# Mutating a nanobody against a DUF167 protein

The target is a DUF167 domain-containing protein from unclassified Thermoplasmatales, possibly just one domain of it.

Target sequence: MKIDVIVRHGDRPVEEIEGKVVVFTNEKRKNNRANVDVIRQLAKYYSVSISNIRIVAGATRPKKTIEIVM

Starting nanobody, numbered sequentially along the chain: QVQLQESGGGSVQAGGSLRLSCVASGSISNIYAIDWYRQAPGKQRELVAGITSGGKTKYGDFVKGRFTISRDNAKNTVYLQMDSLKPEDTAVYYCAALEVLGGGGFKVYWGHGTQVTVSS

Here is the predicted structure of the unmutated complex.
Amino acid sequence: MKIDVIVRHGDRPVEEIEGKVVVFTNEKRKNNRANVDVIRQLAKYYSVSISNIRIVAGATRPKKTIEIVM
Amino acid sequence: QVQLQESGGGSVQAGGSLRLSCVASGSISNIYAIDWYRQAPGKQRELVAGITSGGKTKYGDFVKGRFTISRDNAKNTVYLQMDSLKPEDTAVYYCAALEVLGGGGFKVYWGHGTQVTVSS
């Protein structure tokens, strides 16, 4: 399953806003910390293991494509 | 390479307590977080608790304040203090370490798991 997410700065749970999945993080993009935080939050949101989630596009941009293997 | 060893599982009666330990060894300098997951028979692994290298914690919704995650950096060990245990907490508990890689990637290392059994 592939989904598009939007990453924004903030300290709020993952939520769906206007049909889009929005992930909030205060982590900086340096050393991929924001991306790992996004993956951890999506794993919780979809009730799947973090091993089942990867970023397939947009690793350096706020709009990302995420693959979830269920 | 990162190796994880869980310990502290066992059998207790409802209302009891256990403390799980996850010891990390190997090339651990790039570990972003160590998380605890659990898996009951017939269910998927679910997040129990997690702690980042910066010390930020999170918990699965079912925890409701009963469990506390902590870290001892000198021992490279993450603890899960489990209080007020219920039969529905019965599961294999796994620790997972998340290593940050270059190029936007990460790698997950899993321990072998430790059994927690809570009887009525």
């Amino acid at each position: 399953m592939k989904i598009d997410v939007i990453v924004r700065h903030g300290d709020r749970p993952v939520e769906e806003i206007e049909g889009k999945v929005v992930v909030f993080t205060n982590e900086k993009r340096k050393n991929n910390r924001a991306n790992v935080d996004v993956i951890r939050q999506l794993a919780k949101y979809y009730s799947v293991s973090i091993s089942n989630i990867r970023i397939v596009a947009g690793a350096t941009r706020p709009k990302k494509t995420i693959e979830i293997v269920m | 390479q990162v190796q994880l060893q869980e310990s502290g599982g066992g059998s207790v009666q409802a209302g009891g307590s256990l403390r799980l330990s996850c010891v990390a060894s190997g090339s651990i300098s790039n570990i972003y977080a160590i998380d605890w997951y659990r898996q009951a028979p017939g269910k998927q692994r679910e997040l129990v608790a997690g702690i980042t290298s910066g010390g930020k914690t999170k918990y699965g919704d079912f925890v409701k304040g009963r469990f506390t995650i902590s870290r001892d950096n000198a021992k490279n060990t993450v603890y899960l203090q489990m209080d007020s245990l219920k039969p529905e907490d019965t599961a294999v508990y796994y620790c997972a370490a998340l290593e940050v890689l270059g190029g936007g990637g990460f790698k997950v290392y899993w321990g072998h798991g430790t059994q927690v059994t809570v009887s009525s």

None of these binders has been made or tested, and every structure and binding effect is a prediction.

## V100I

The binder's Val100, in CDR3, rests against target Asn32. Does V100I bind more tightly?

No, predicted binding is essentially unchanged. Isoleucine leans on target Asn31 and Arg33 instead, apparently trading one contact for others of similar worth. The starting design remains the parent, the best so far, on which the next step builds.

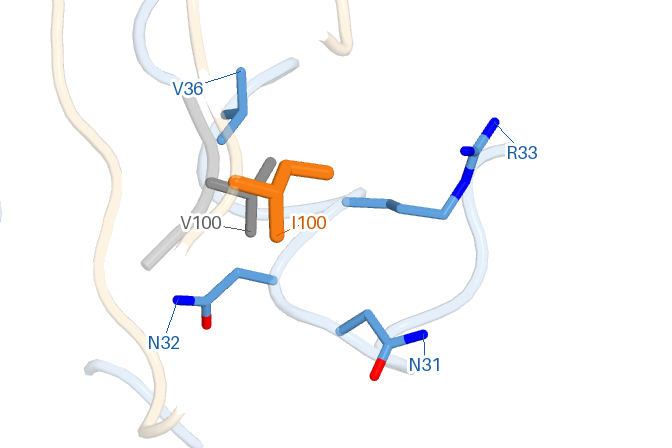
V100I beside target Asn31, Asn32, Arg33 and Val36, with the old side chain gray, the new one orange and target residues blue. Throughout, dashed lines are the polar contacts of just the one model drawn; some don't hold up in repeat predictions, and the text doesn't count them.

## D35S+I51L+S53R

The binder's Asp35, in CDR1, forms a salt bridge with target Arg40. In CDR2, Ile51 grazes that arginine and Ser53 hydrogen-bonds to target Arg33. Would D35S+I51L+S53R be a step backward?

Yes, predicted binding worsens, and the variant has no reliable placement. Losing the salt bridge could be responsible, as could putting an arginine near target Arg33.

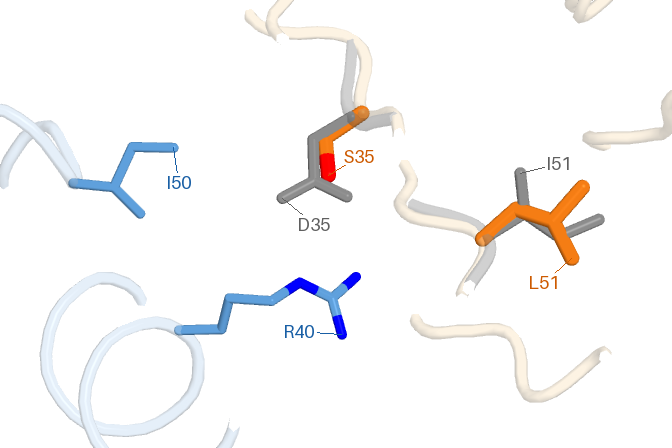
D35S and I51L near target Arg40 and Ile50, laid onto the parent's pose.

## A33L+L101F+V108N

The binder's Ala33, in CDR1, touches target Arg40. In CDR3, Leu101's backbone hydrogen-bonds to target Asn32, and Val108 sits against target Ile50. Does A33L+L101F+V108N improve affinity?

No, predicted affinity drops, and the binding geometry becomes uncertain. Leucine may crowd target Arg40, and polar asparagine seems a poor partner for target Ile50, but neither mutation is tried alone.

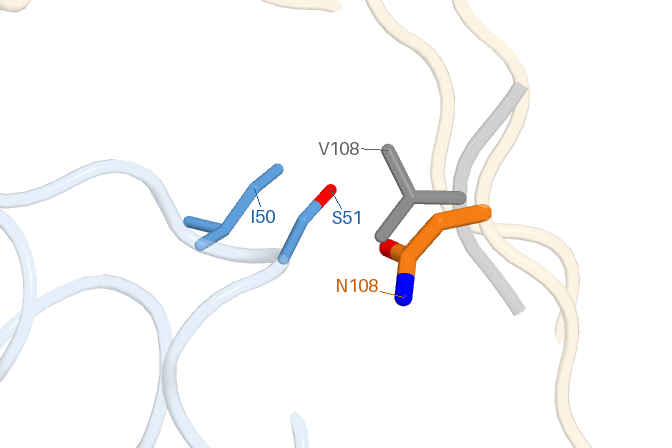
V108N near target Ile50 and Ser51, laid onto the parent's pose.

## G103V

The binder's Gly103, in CDR3, makes no lasting contact with the target. Does G103V bring stronger binding?

No, modelled binding roughly matches the parent's. Valine only brushes target Asn32 and Thr60. Binder Val100 gains contact with target Val36, and Gly102 a backbone hydrogen bond to target Asn32, but these seem to add little.

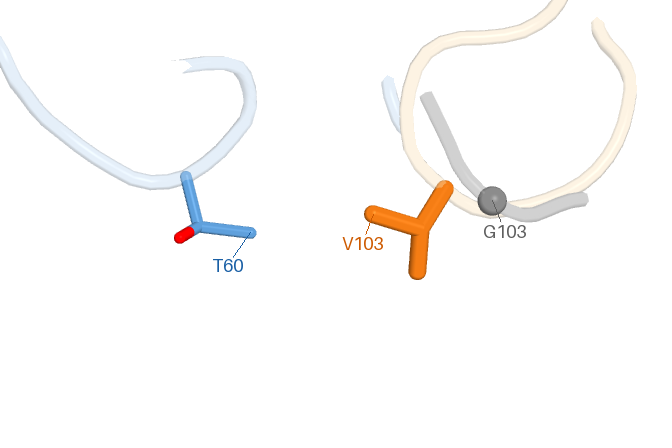
G103V beside target Thr60.

## K58L

The binder's Lys58, in CDR2, lies against target Arg40 and hydrogen-bonds to its backbone, bringing two positive charges close together. Does K58L bind more tightly?

Yes, it is predicted to bind far more tightly, and it becomes the parent. Leucine nestles against target Arg40 and Lys44. Binder Arg45 gains a backbone-to-backbone hydrogen bond with target Ser49 and Trp110 meets target Ile50, while Tyr59 loses its backbone bond to target Lys44.

The likely explanation is relief of charge repulsion. Arginine and lysine also have long hydrocarbon stems, which a leucine can cover without bringing a charge of its own.

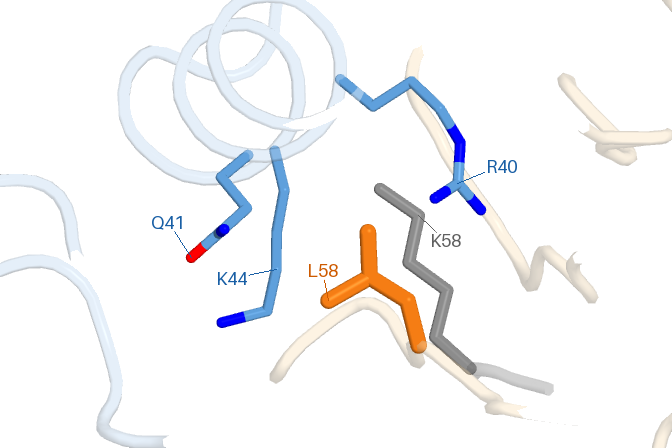
K58L beside target Arg40, Gln41 and Lys44.

## Y32K+S53T+V100R

The binder's Tyr32, in CDR1, hydrogen-bonds to target Glu27 and Asp37 and also contacts target Arg33, Val36 and Arg40. Binder Ser53 now only grazes target Arg33, and Val100 touches target Asn32. Would Y32K+S53T+V100R be a setback?

Yes, predicted binding is much worse, with no dependable pose. The broadly connected tyrosine is probably hard to replace, and two new positive charges near target Arg33 may compound the loss.

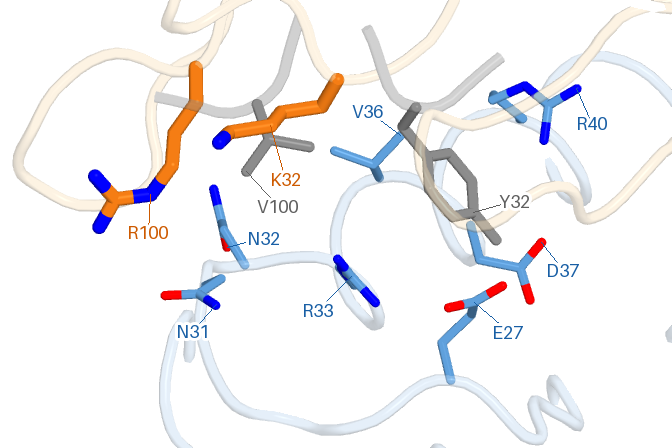
Y32K and V100R near target Glu27, Arg33, Asp37 and Arg40.

## Y32N+S53E+K56R

The binder's Tyr32 spans target residues from Glu27 to Arg40, Ser53 skims target Arg33, and Lys56, in CDR2, pairs with target Asp11. Does Y32N+S53E+K56R raise affinity?

No, predicted affinity falls sharply. Binder Glu53 forms a salt bridge with target Arg33, and Arg56 switches to target Asp37. But the binder's new Asn32 reaches only target Val36 and the backbone of Asn31, and Arg45 loses its bond to target Ser49. The new charge pairs apparently cannot make up for the missing ring.

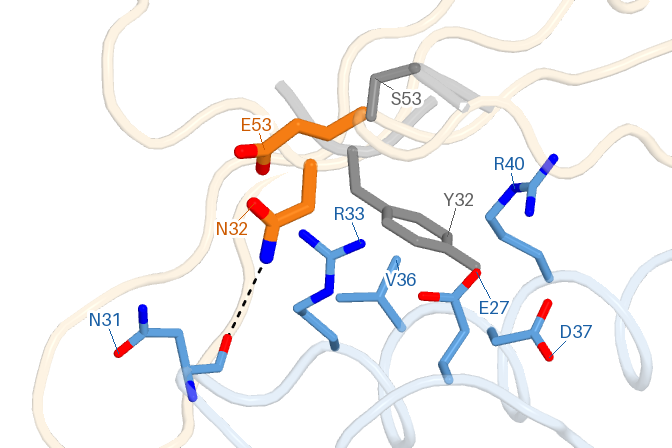
Y32N and S53E near target Glu27, Asn31, Arg33 and Val36.

## D35G

The binder's Asp35 pairs with target Arg40. Does D35G strengthen binding?

No, computed binding weakens greatly, and no convincing pose emerges. This single mutation shows that the aspartate matters, most likely because its negative charge balances an arginine surrounded by binder side chains. Glycine may also loosen the binder locally.

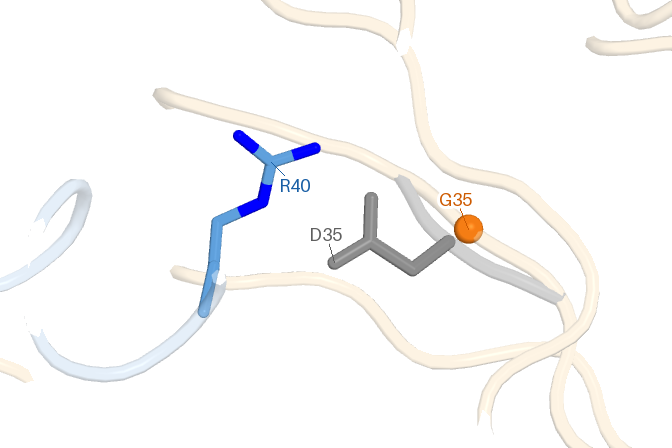
D35G near target Arg40, laid onto the parent's pose.

## A33K+D35W+L58D

The binder's Ala33, Asp35 and Leu58 all meet target Arg40, with Leu58 also touching target Lys44. Does A33K+D35W+L58D bind more tightly?

No, predicted binding is far weaker and the placement is unreliable. The salt-bridging aspartate gives way to bulk, and a positive charge arrives nearby. An acid at binder position 58 might seem to suit these basic neighbors, but it does not rescue this combination.

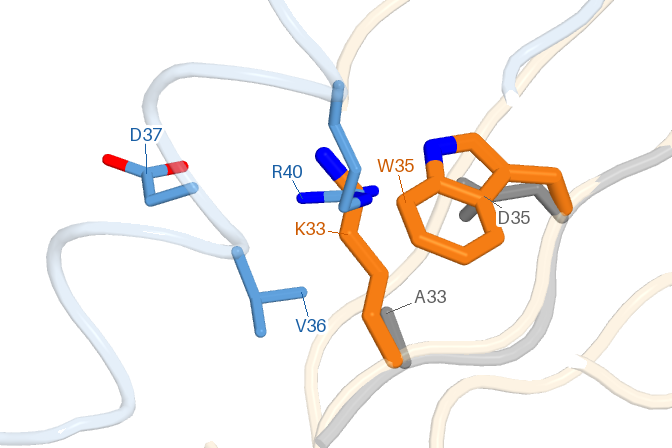
D35W and A33K near target Val36, Asp37 and Arg40, laid onto the parent's pose.

## G104L

The binder's Gly104, in CDR3, hydrogen-bonds through its backbone to target Asn32. Would G104L be a step backward?

No, the prediction is more like standing still. Leucine keeps that bond and adds contact with target Asn32 and Thr60, while binder Ser53 regains its bond to target Arg33. There seems to be room here, with little reward for filling it. The K58L design stays the parent.

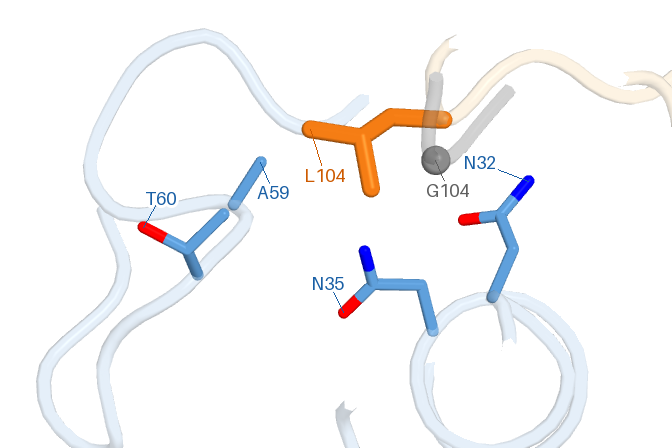
G104L beside target Asn32, Asn35, Ala59 and Thr60.

## F106L

The binder's Phe106, in CDR3, covers Val36 and Ile39 on a target helix. Does F106L improve affinity?

No, predicted affinity holds steady. Leucine keeps both contacts and reaches target Ile50. Smaller shifts offset one another, including the loss of binder Gly104's bond to target Asn32. This greasy patch appears to accept a sizable hydrophobic side chain with or without a ring.

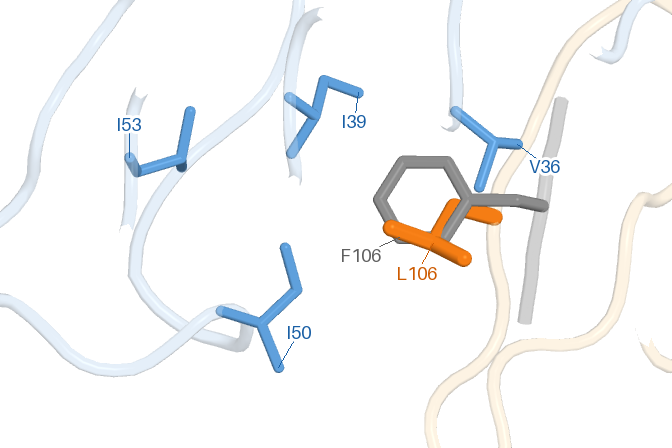
F106L beside target Val36, Ile39, Ile50 and Ile53.

## Y59R+L98H+G104R

The binder's Tyr59, in CDR2, just reaches target Lys44. In CDR3, Leu98 sits against target Val36, Arg40 and Ile50, and Gly104's backbone bonds to target Asn32. Does Y59R+L98H+G104R bring stronger binding?

No, modelled binding is much weaker. Binder Arg59 and His98 keep their predecessors' partners, and Arg104 touches target Ala59 while Gly103 takes over the bond to target Asn32. The contacts alone don't explain so large a loss. A polar histidine in a greasy spot, or extra positive charge facing a basic surface, may be the cost.

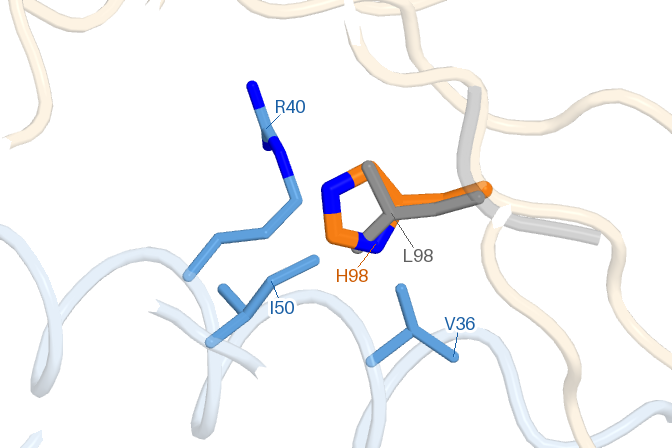
L98H beside target Val36, Arg40 and Ile50.

## D35Q+G50Y+Y59E

The binder's Asp35 pairs with target Arg40, Gly50 in CDR2 grazes the same arginine, and Tyr59 skims target Lys44. Does D35Q+G50Y+Y59E bind more tightly?

No, it is predicted to bind far more weakly, without a settled orientation. Neutral glutamine cannot supply the salt bridge, and tyrosine may not fit where glycine sat.

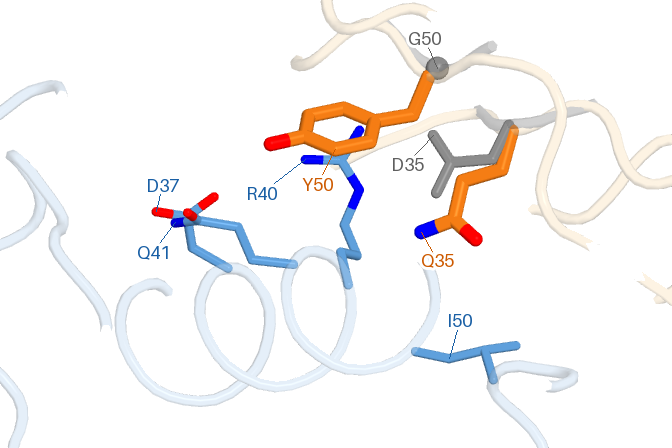
G50Y and D35Q near target Asp37, Arg40, Gln41 and Ile50, laid onto the parent's pose.

## Y32R+K56R+L58M

The binder's Tyr32 bonds to target Glu27 and Asp37 amid broad packing, Lys56 pairs with target Asp11, and Leu58 lies against target Arg40 and Lys44. Would Y32R+K56R+L58M be a setback?

Yes, predicted binding worsens greatly. Methionine keeps leucine's partners and binder Arg56 moves to target Asp37, but Arg32 retains only target Val36. Contacts with target Asn32, Ser49 and Ile50 also slip. The lost tyrosine is again a leading suspect, though it never changes alone.

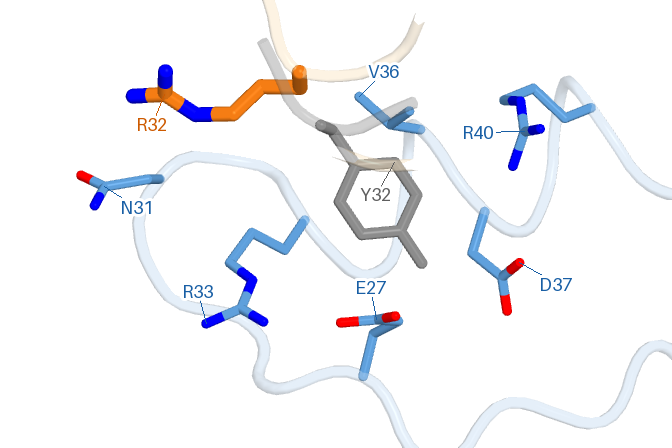
Y32R near target Glu27, Arg33, Val36 and Asp37.

## L58P+L101F+F106L

The binder's Leu58 contacts target Arg40 and Lys44, Leu101's backbone bonds to target Asn32, and Phe106 covers target Val36 and Ile39. Does L58P+L101F+F106L raise affinity?

No, computed affinity drops steeply and the pose is in doubt. F106L was neutral alone, so suspicion falls on the other two, particularly proline, which can distort the backbone.

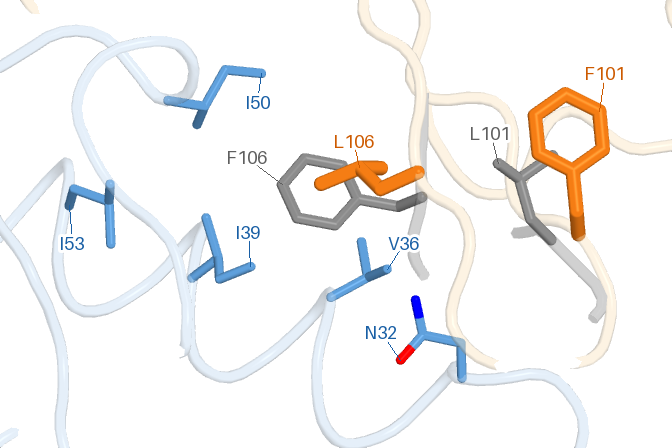
F106L and L101F near target Asn32, Val36, Ile39 and Ile50.

## G50Y+L101R+F106G

The binder's Gly50 lies at the edge of target Arg40, Leu101 makes a backbone bond to target Asn32, and Phe106 rests on target Val36 and Ile39. Does G50Y+L101R+F106G strengthen binding?

No, predicted binding weakens severely, and no trustworthy arrangement appears. Glycine would leave the greasy patch bare, though the added bulk or charge could also contribute.

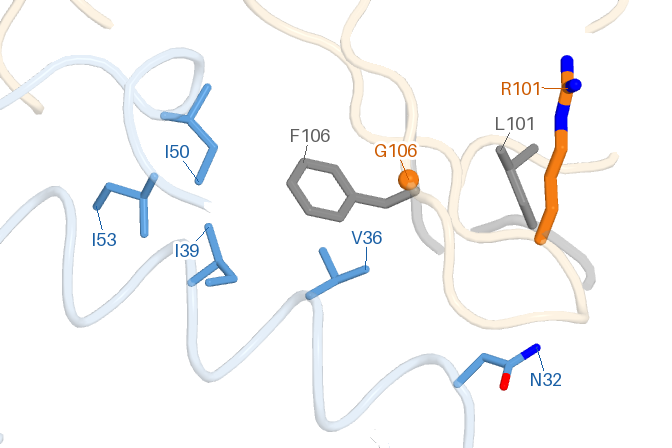
F106G and L101R near target Asn32, Val36 and Ile39, laid onto the parent's pose.

## A33S+V100L+F106Y

The binder's Ala33 touches target Arg40, Val100 touches target Asn32, and Phe106 covers target Val36 and Ile39. Does A33S+V100L+F106Y bind more tightly?

Yes, predicted binding is tighter, and this becomes the parent. Binder Ser33 adds a hydrogen bond to target Arg40, and Tyr106 adds one to the backbone of target Ile53. Leu100 extends to target Arg33 and Val36, while Tyr32 loses its bond to target Asp37. The two hydroxyls plausibly help by adding bonds without sacrificing packing, but the credit belongs to the trio.

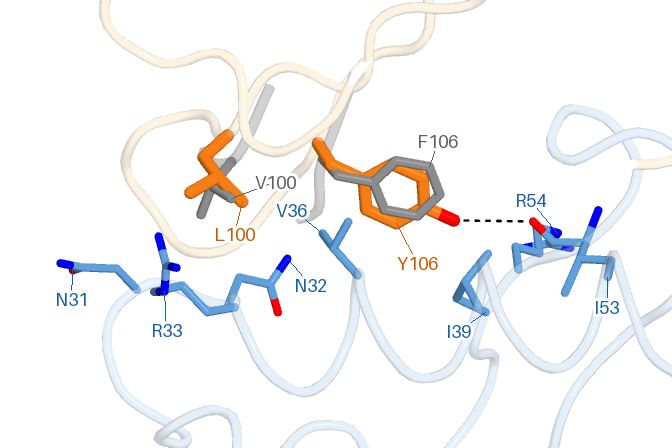
F106Y and V100L beside target Asn32, Arg33, Val36, Ile39 and Ile53.

## S53D+L98V+G104L

The binder's Ser53 now has no steady partner, Leu98 contacts target Val36, Arg40 and Ile50, and Gly104's backbone bonds to target Asn32. Would S53D+L98V+G104L be a step backward?

No, it is a predicted step forward, and all three mutations are kept. Binder Asp53 forms a salt bridge with target Arg33, Val98 retains only target Val36, and Leu104 keeps the backbone bond while reaching target Ala59 and Thr60.

The charge pair is an attractive explanation, since G104L did little alone on an earlier parent. Still, it is never isolated, and a similar pair did not rescue Y32N+S53E+K56R.

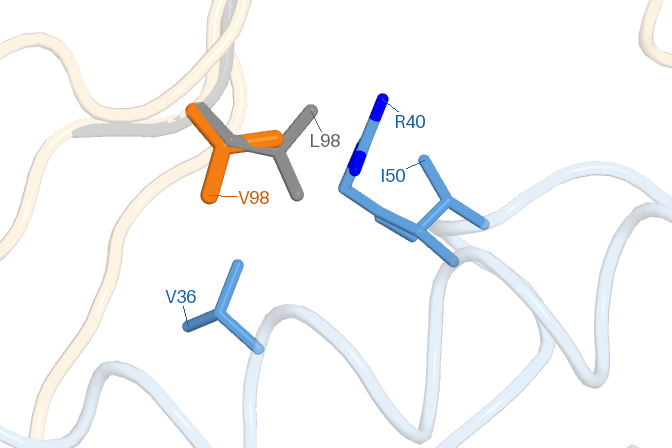
L98V beside target Val36, Arg40 and Ile50.

## What this target wants

The best design carries A33S+S53D+K58L+L98V+V100L+G104L+F106Y. It has a confidently modelled interface and is predicted to bind far better than the start.

Final sequence: QVQLQESGGGSVQAGGSLRLSCVASGSISNIYSIDWYRQAPGKQRELVAGITDGGKTLYGDFVKGRFTISRDNAKNTVYLQMDSLKPEDTAVYYCAAVELLGGLGYKVYWGHGTQVTVSS

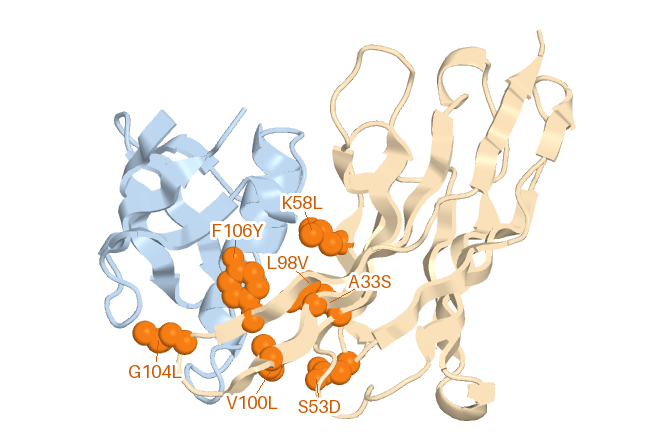
The final complex, with the target pale blue, the binder pale orange and side chains that differ from the start as orange spheres.

The predictions favor a binder built around target Arg40, with aspartate at binder position 35, a small residue at 33 and the broad ring of Tyr32. Leucine at binder position 58, in place of lysine, gives the clearest gain. Further out, binder Asp53, Lys56 and Asp61 meet opposite charges on target Arg33, Asp11 and Lys44.

Target Val36, Ile39 and Ile50 appear to want hydrophobic cover, supplied by binder positions 98, 100, 106 and 108, with tyrosine at 106 also reaching the target's backbone. Framework residues Tyr37, Arg45 and Trp110 hold target Ser49 to Ser51, and the CDR3 backbone bonds to target Asn32.

The predictions argue against removing binder Asp35 or placing positive charge beside the target's basic side chains. More tentatively, because these mutations come only in groups, they disfavor replacing binder Tyr32, adding bulk at positions 33 or 50, and putting strongly polar residues or glycine over the hydrophobic patch.